User: The target is a Fic family protein from Enterococcus: MDIFKEEEVLGGVYLRYGDTSSLTDQIVAVLDKLNQVSWSEISLEETIPLFSDLIAKLWLIHPFREGNTRTIIRFAGLFANAKGFPLNSKFLRDHANYVRKSLVLYCVEEAPEKVIS

The starting design is a 65-residue minibinder: MSEIEKDAGKLGLYGFILAMAASILSFAANSSDRKKKREKSEKILKEMSPYLDEALEEIKKERKK

Predicted complex (target, then binder):
């Protein structure tokens, strides 16, 4: 498992890459869950937390040295558009620092071994 | 896992959900309301951001021990 320094969030909080030997399996598992949901049959109130949880889990895999947040935002926008609940990816890009901070905190609970301080 | 880390994780997920909600619900609004929805959403994120910063600082302190 490789360790790398991500762009500073609050000084001294860093994220480790995912293990390359299992990255594909982890990504496929989350994508399968995303594709199992009948997004057109649930309300926006149900869509938002469910989609957010799955996108956050996808981000946790953290397969790249840089650009994981940008990549997840782009993917989320493309996926949401394809499923019929459009997402303003420009809003997320404009607030990418907030997005990354929230996901780093989420990582502290869900994958604490990936958070280095 | 410490209670601080569990609380931080919950705050992180809720903070992310707020950003996702803002990005999705602003597109659901008609064009005349989108600017007002974006401005309200930006205010909410600005109000939430200090709590995220505080939680990150708390995690840094705990991991120094």
């Amino acid at each position: 498992m490789d360790i790398f320094k991500e762009e500073e969030v609050l000084g001294g909080v860093y994220l480790r890459y995912g293990d390359t030997s299992s990255l594909t399996d982890q990504i496929v598992a989350v994508l399968d869950k995303l594709n199992q949901v009948s997004w057109s049959e649930i309300s926006l109130e149900e869509t938002i937390p469910l989609f957010s949880d799955l996108i956050a889990k996808l981000w946790l895999i953290h397969p790249f040295r840089e650009g994981n947040t940008r990549t997840i935002i782009r993917f989320a926008g493309l996926f949401a558009n394809a499923k019929g609940f459009p997402l303003n990816s420009k809003f997320l890009r404009d607030h990418a620092n907030y997005v990354r901070k929230s996901l780093v905190l989420y990582c502290v609970e869900e994958a604490p071994e990936k958070v280095i301080s | 896992m410490s209670e601080i880390e569990k609380d931080a994780g919950k705050l992180g997920l809720y903070g992310f959900i707020l950003a996702m909600a803002a990005s999705i619900l602003s597109f659901a609004a008609n064009s005349s309301d989108r600017k007002k929805k974006r401005e309200k959403s930006e205010k909410i994120l600005k109000e939430m951001s200090p709590y995220l910063d505080e939680a990150l600082e708390e995690i840094k302190k705990e991991r120094k021990k």

Where does it sit?

Advisor: Two binder helices lie across a largely helical surface. The first covers the target's Ile48, Ser52, Leu87 and Leu92; the second runs past its Phe91, Tyr98, Lys101 and Leu105. All structures and binding effects here are predicted; none is measured. Each round is compared with the parent sequence, the best design so far. Substituted residues are the binder's, and their partners are the target's.

User: Ile24 packs against Ile48, Phe85 and Leu87, and Leu52 against Tyr98, Ser102 and Leu105. How would I24F/L52M change the interaction?

Advisor: It is predicted to weaken it greatly. No reliable pose emerges; phenylalanine may be too bulky, though methionine could also be responsible.

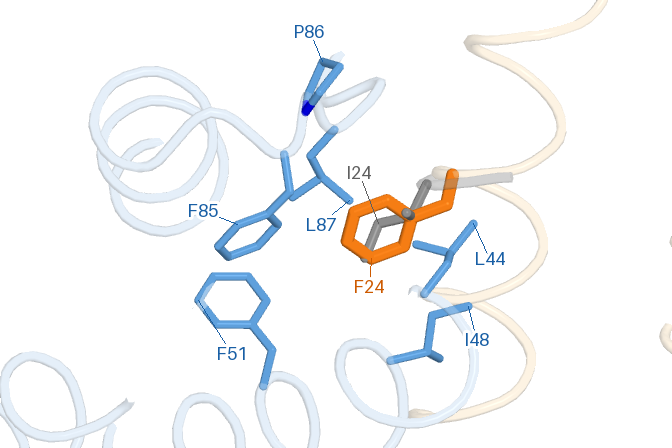
I24F near the target's Ile48, Phe85 and Leu87, with the old side chain gray, the new one orange and target residues blue. The close-ups each come from a single predicted structure, whose polar contacts are dashed; the text counts only contacts that most of the models share.

User: Gly15's backbone hydrogen-bonds to Tyr98, Ile17 grazes Ile48, Pro49 and Ser52, and Ser23 touches Leu87, Asn88 and Leu92. Would G15A/I17R/S23A bind any differently?

Advisor: Yes, more strongly in the prediction, so it becomes the parent sequence. Ala15 adds packing on Tyr98, Arg17 forms a salt bridge with the target's Asp53, and Ala23 retains Leu92 and a backbone hydrogen bond with Asn88. Alanine also favors helices, but no substitution can take sole credit.

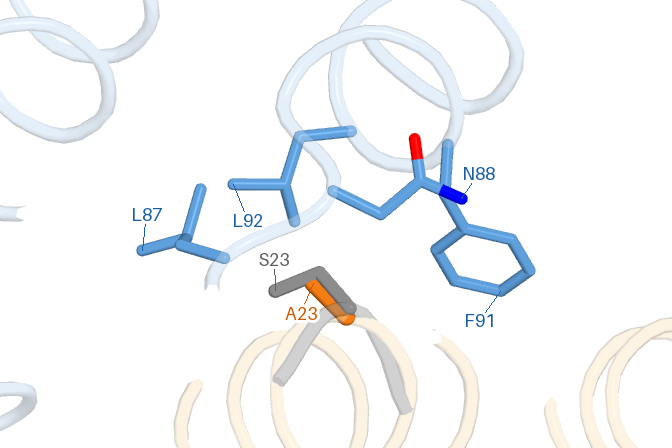
S23A beside the target's Leu87, Asn88 and Leu92.

User: Phe16 contacts Ser52, Ile55, Ala56, Val99 and Leu103; Ala19 meets Tyr98; Phe27 covers Pro86, Leu87 and Asn88. True or false: F16Y/A19S/F27R changes binding very little.

Advisor: False; predicted binding deteriorates sharply, with no dependable placement. All three add polarity at previously nonpolar side chains, and burying it may be costly.

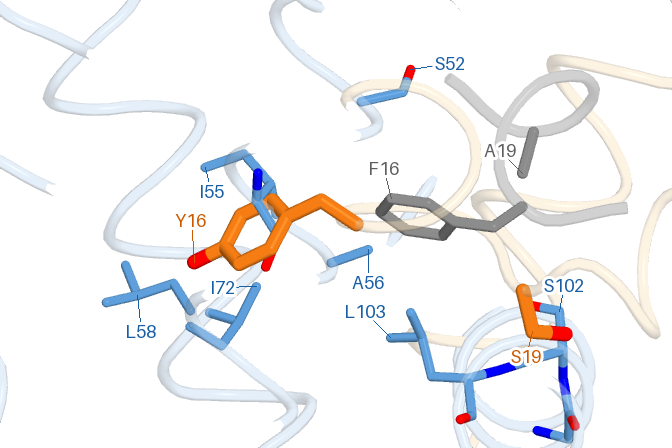
F16Y and A19S overlaid on the parent's pose, near the target's Ile55, Ala56 and Leu103.

User: Arg38 touches Phe91 and pairs with Asp94, close to the like-charged Lys90. Leu45 rests on Phe91, His95 and Tyr98. Is R38H/L45Y worth pursuing?

Advisor: No, it is expected to bind far worse. Tyr45 keeps leucine's partners, but His38 makes no lasting contact, and the binder's Ser41 and Glu42 leave Phe91. The larger ring may disturb nearby packing.

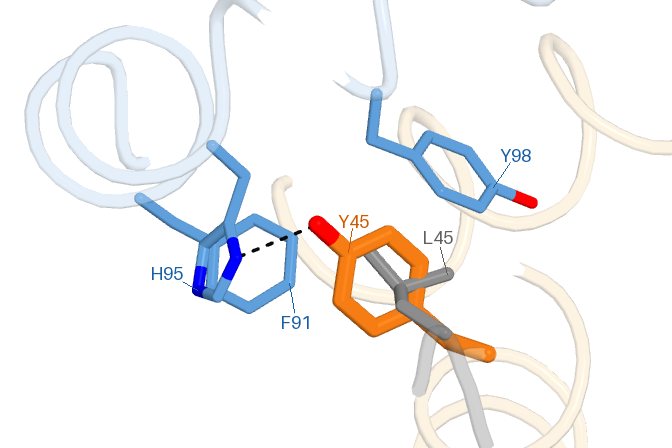
L45Y against the target's Phe91, His95 and Tyr98.

User: Phe16 sits among Ile55, Val99 and Leu103, while Arg17 pairs with Asp53. Is F16R/R17M a tighter or looser binder?

Advisor: Much looser, by prediction, and its position is uncertain. It probably puts a charge into a hydrophobic pocket while giving up the salt bridge.

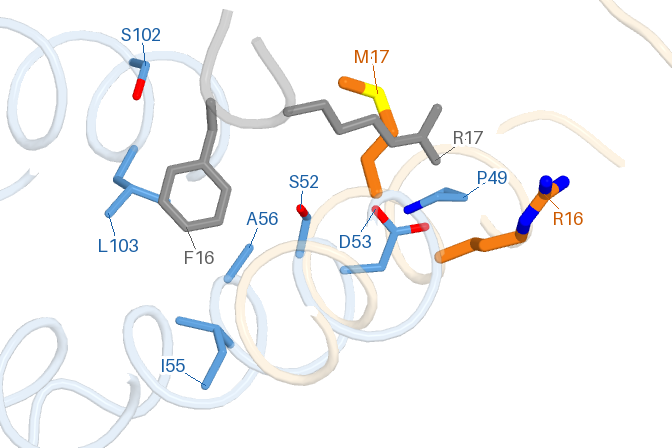
F16R and R17M overlaid on the parent's pose, near the target's Asp53, Ile55 and Leu103.

User: Ile24 lies against Leu44, Ile48 and Leu87; Lys60 only brushes Ser117. What would I24D/K60E do?

Advisor: It would greatly weaken modelled binding, leaving no credible pose. Aspartate among hydrophobic residues is the likelier cause.

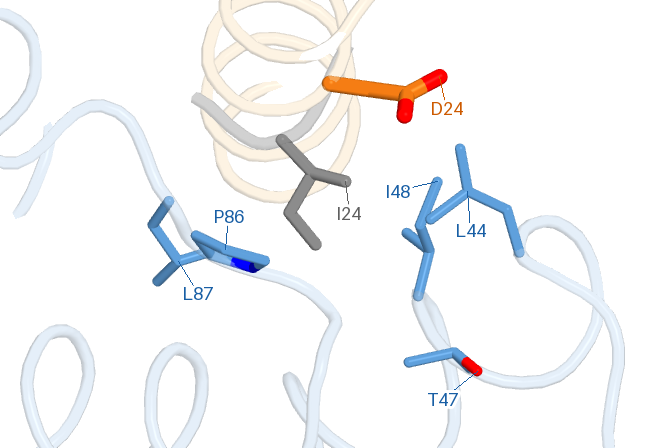
I24D near the target's Leu44, Ile48 and Leu87.

User: Would F16Y/I24A, altering the residues against Ile55 and Ile48 respectively, bind any differently?

Advisor: Yes, far more weakly in the model, which cannot place it reliably. The hydroxyl may not suit the pocket, and alanine may leave a gap.

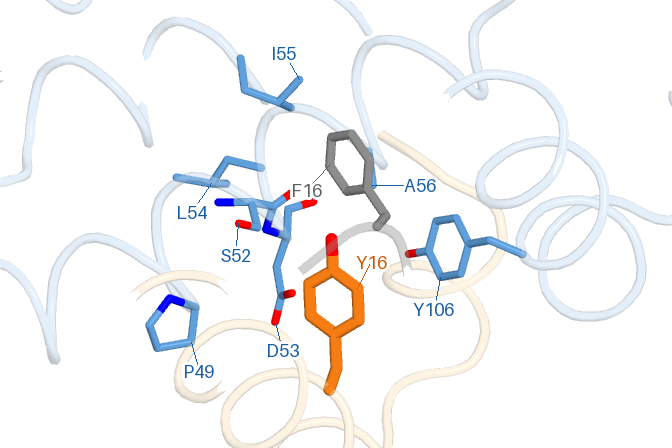
F16Y overlaid on the parent's pose, near the target's Ser52, Ile55 and Ala56.

User: Lys6 skims Glu109, and Ile59 packs against Val108. True or false: K6N/I59L changes little.

Advisor: False; computed binding falls steeply. Both positions keep their partners, but the binder's Met1 loses Glu109 and Pro112, and its Arg63 loses a hydrogen bond to Pro112. The ends may shift, though these contacts hardly explain so large a drop.

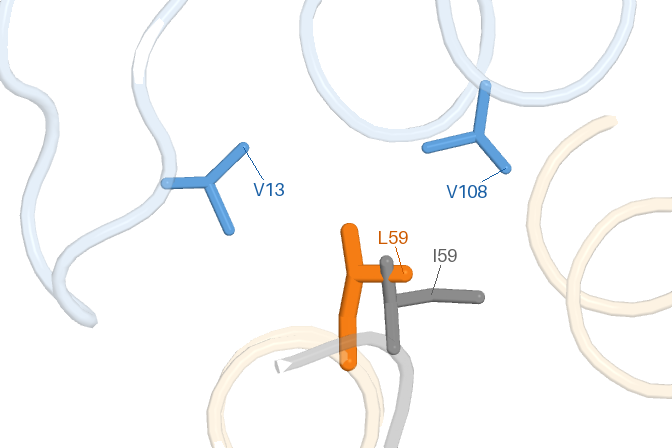
I59L beside the target's Val13 and Val108.

User: Gly12 lightly touches Ser102, Leu105 and Tyr106, and Arg17 bridges to Asp53. Is G12A/R17A worth pursuing?

Advisor: No, predicted binding is much worse. Ala12 packs against Leu105 and Tyr106, but Ala17 forms no salt bridge. That loss, or crowding at position 12, could be responsible.

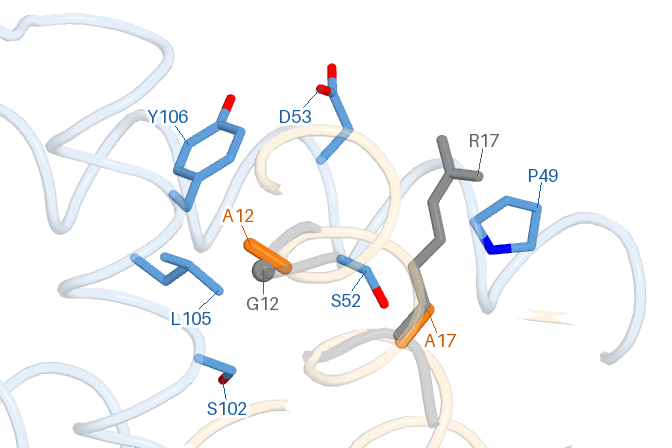
G12A and R17A near the target's Asp53, Leu105 and Tyr106.

User: Glu5 touches Val108, and Arg63 hydrogen-bonds to the backbone of Pro112 and Val115. Is E5M/R63Y tighter or looser?

Advisor: Neither; predicted affinity roughly matches the parent sequence, which stays. Met5 keeps Val108, while Tyr63 packs on Val115 and Ser117 and makes a backbone hydrogen bond with Ser117, perhaps an even trade.

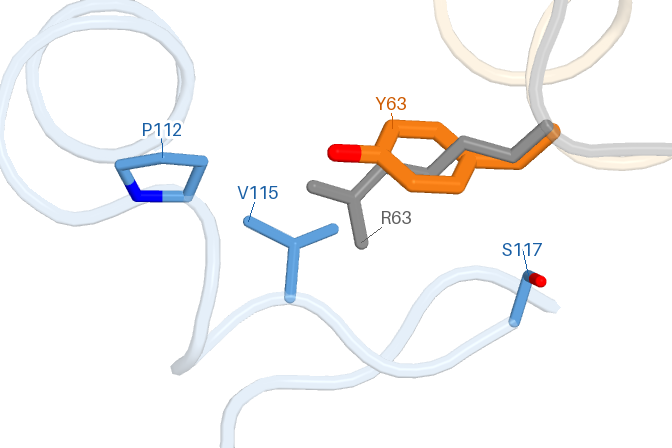
R63Y beside the target's Pro112, Val115 and Ser117.

User: Gly12 lies near Leu105, Phe27 covers Pro86 through Asn88, and Leu45 meets Phe91, His95 and Tyr98. How would G12A/F27Y/L45Q affect binding?

Advisor: It is expected to weaken it severely, and no convincing complex forms. Glutamine may suit that aromatic patch poorly, but the effects cannot be separated.

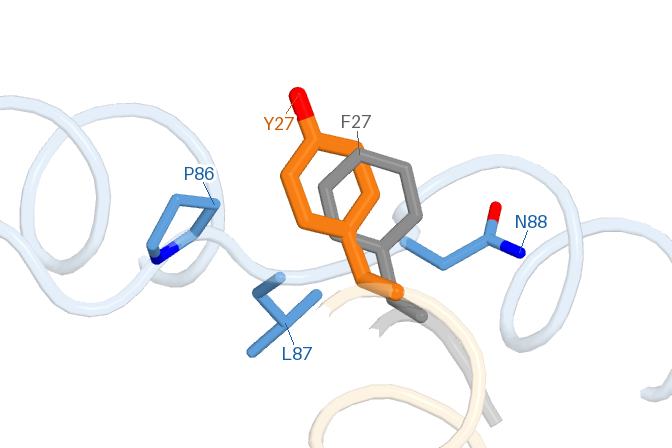
F27Y near the target's Pro86, Leu87 and Asn88.

User: Ala8 grazes Leu105 and Tyr106, Ile24 contacts Leu44, Ile48 and Leu87, and Met48 touches Tyr98. Would A8Y/I24Y/M48Y bind differently?

Advisor: Yes, much more weakly as modelled. Tyr8 packs on Leu105 and Tyr24 hydrogen-bonds to Phe85's backbone, but Tyr48 scarcely reaches Tyr98. The binder's Ala21 and Leu25 lose Ile48 and Leu44, suggesting that bulk displaces the helix.

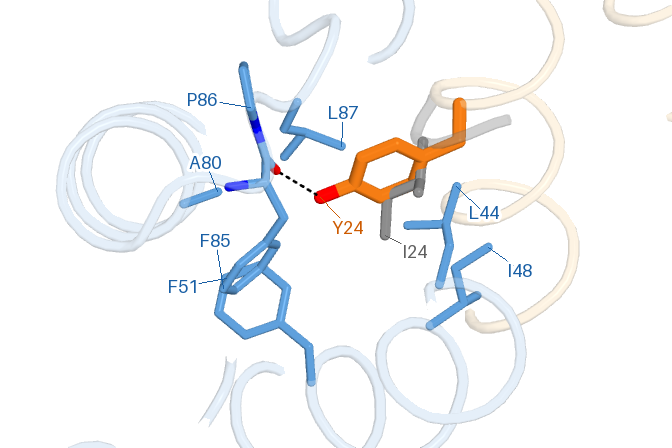
I24Y among the target's Leu44, Ile48, Phe85 and Leu87.

User: Gly12 skirts Tyr106, and Phe16 occupies the pocket by Ile55 and Leu103. True or false: G12Y/F16M changes little.

Advisor: False; predicted binding deteriorates badly, without a trustworthy pose. Tyrosine may lack room, and methionine may fill the pocket less well.

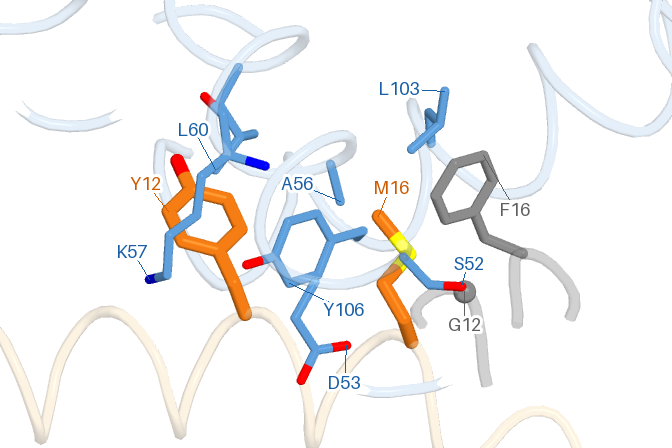
G12Y and F16M overlaid on the parent's pose, near the target's Ala56, Leu103 and Tyr106.

User: Phe27 rests on Pro86, Leu87 and Asn88; Lys60 barely reaches Ser117. Is F27E/K60A worth pursuing?

Advisor: Yes, it is predicted to bind better and becomes the parent sequence. Glu27 keeps all three partners, and Ala60 makes only glancing contacts. The binder's Arg38 loses both its salt bridge to Asp94 and its unfavorable proximity to Lys90. These contacts do not clearly explain the gain.

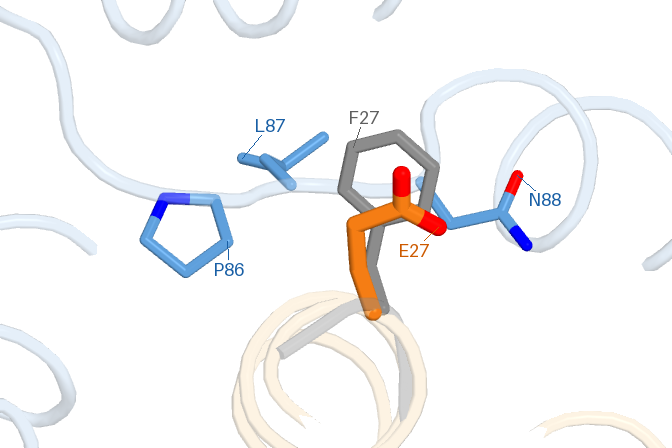
F27E against the target's Pro86, Leu87 and Asn88.

User: Leu25 touches Leu44 and Ile48, Leu45 meets Phe91, His95 and Tyr98, and Arg63 bonds to Pro112 and Val115. Is L25A/L45F/R63Y tighter or looser?

Advisor: Far looser, in the prediction. Ala25 loses steady contact, Phe45 keeps leucine's partners, and the binder's Met48 leaves Tyr98. Tyr63 sits as in the neutral E5M/R63Y variant, so the other two substitutions are likelier causes.

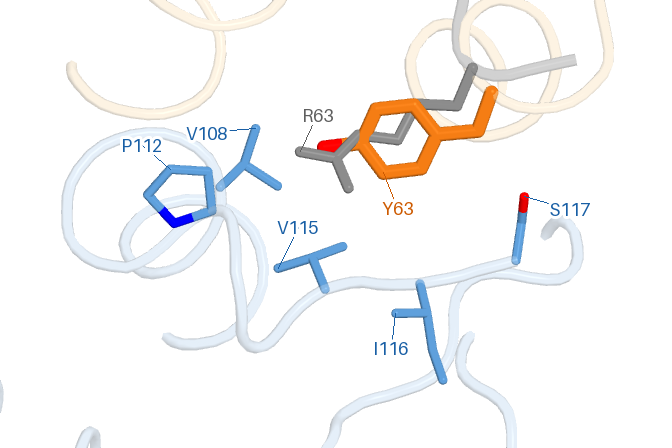
R63Y near the target's Val115 and Ser117.

User: Arg38 now grazes Asn88 and Phe91, Glu42 touches His95, and the binder's Asp53 pairs with Lys101. How would R38Y/E42Q/D53T change the interaction?

Advisor: It likely wouldn't, according to the prediction, so the parent sequence stays. Tyr38 hydrogen-bonds to Asp94, Tyr38 and Gln42 pack on Phe91, and Thr53 hydrogen-bonds to Lys101. These may offset the lost salt bridge.

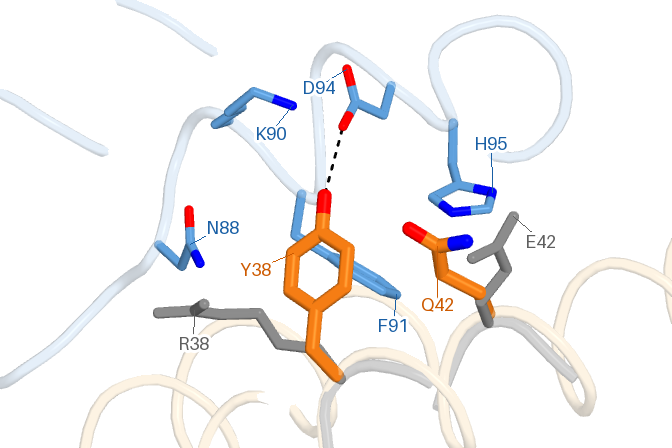
R38Y and E42Q near the target's Phe91, Asp94 and His95.

User: Lys6 brushes Glu109, Ala15 contacts Tyr98, and Ala60 skims Gly11, Val13 and Ser117. Would K6R/A15E/A60F bind any differently?

Advisor: Yes, computed binding is far weaker. Arg6 still only brushes Glu109, Glu15 adds a hydrogen bond to Tyr98, and Phe60 packs on Leu10, Val13, Val104 and Val115. However, the binder's Met48 loses Tyr98, and burying glutamate may outweigh the gains.

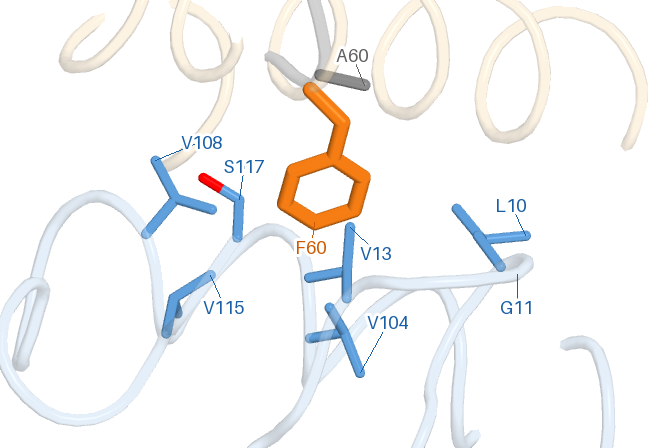
A60F among the target's Leu10, Val13, Val104 and Val115.

User: Which design is best overall?

Advisor: The one carrying G15A/I17R/S23A/F27E/K60A, predicted to bind better than the start, with a confidently modelled interface: MSEIEKDAGKLGLYAFRLAMAAAILSEAANSSDRKKKREKSEKILKEMSPYLDEALEEIAKERKK

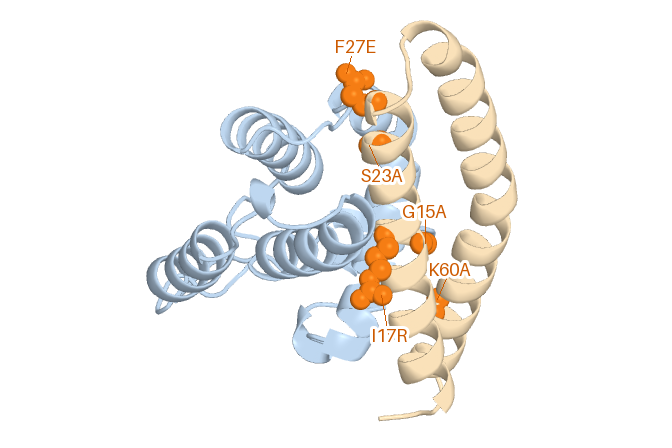
The final complex, with the target pale blue, the binder pale orange and side chains changed from the start as orange spheres.

User: What does this target want from a binder?

Advisor: The predictions favor a closely fitted hydrophobic core: binder Phe16 against the target's Ile55, Val99 and Leu103; Ile24 and Leu25 against its Leu44 and Ile48; and Leu45 against its Phe91, His95 and Tyr98. They also favor small residues at binder positions 12, 15 and 23, and Arg17 paired with the target's Asp53. Binder position 27 accepts glutamate and 60 accepts alanine, while 5, 38, 42, 53 and 63 appear more flexible.

They argue against charge, polarity or extra bulk at 16, 24 and 45, and against shrinking 24 or 25. Extra contacts alone do not ensure better predicted binding. Because every round combines substitutions, each single-position preference remains an inference.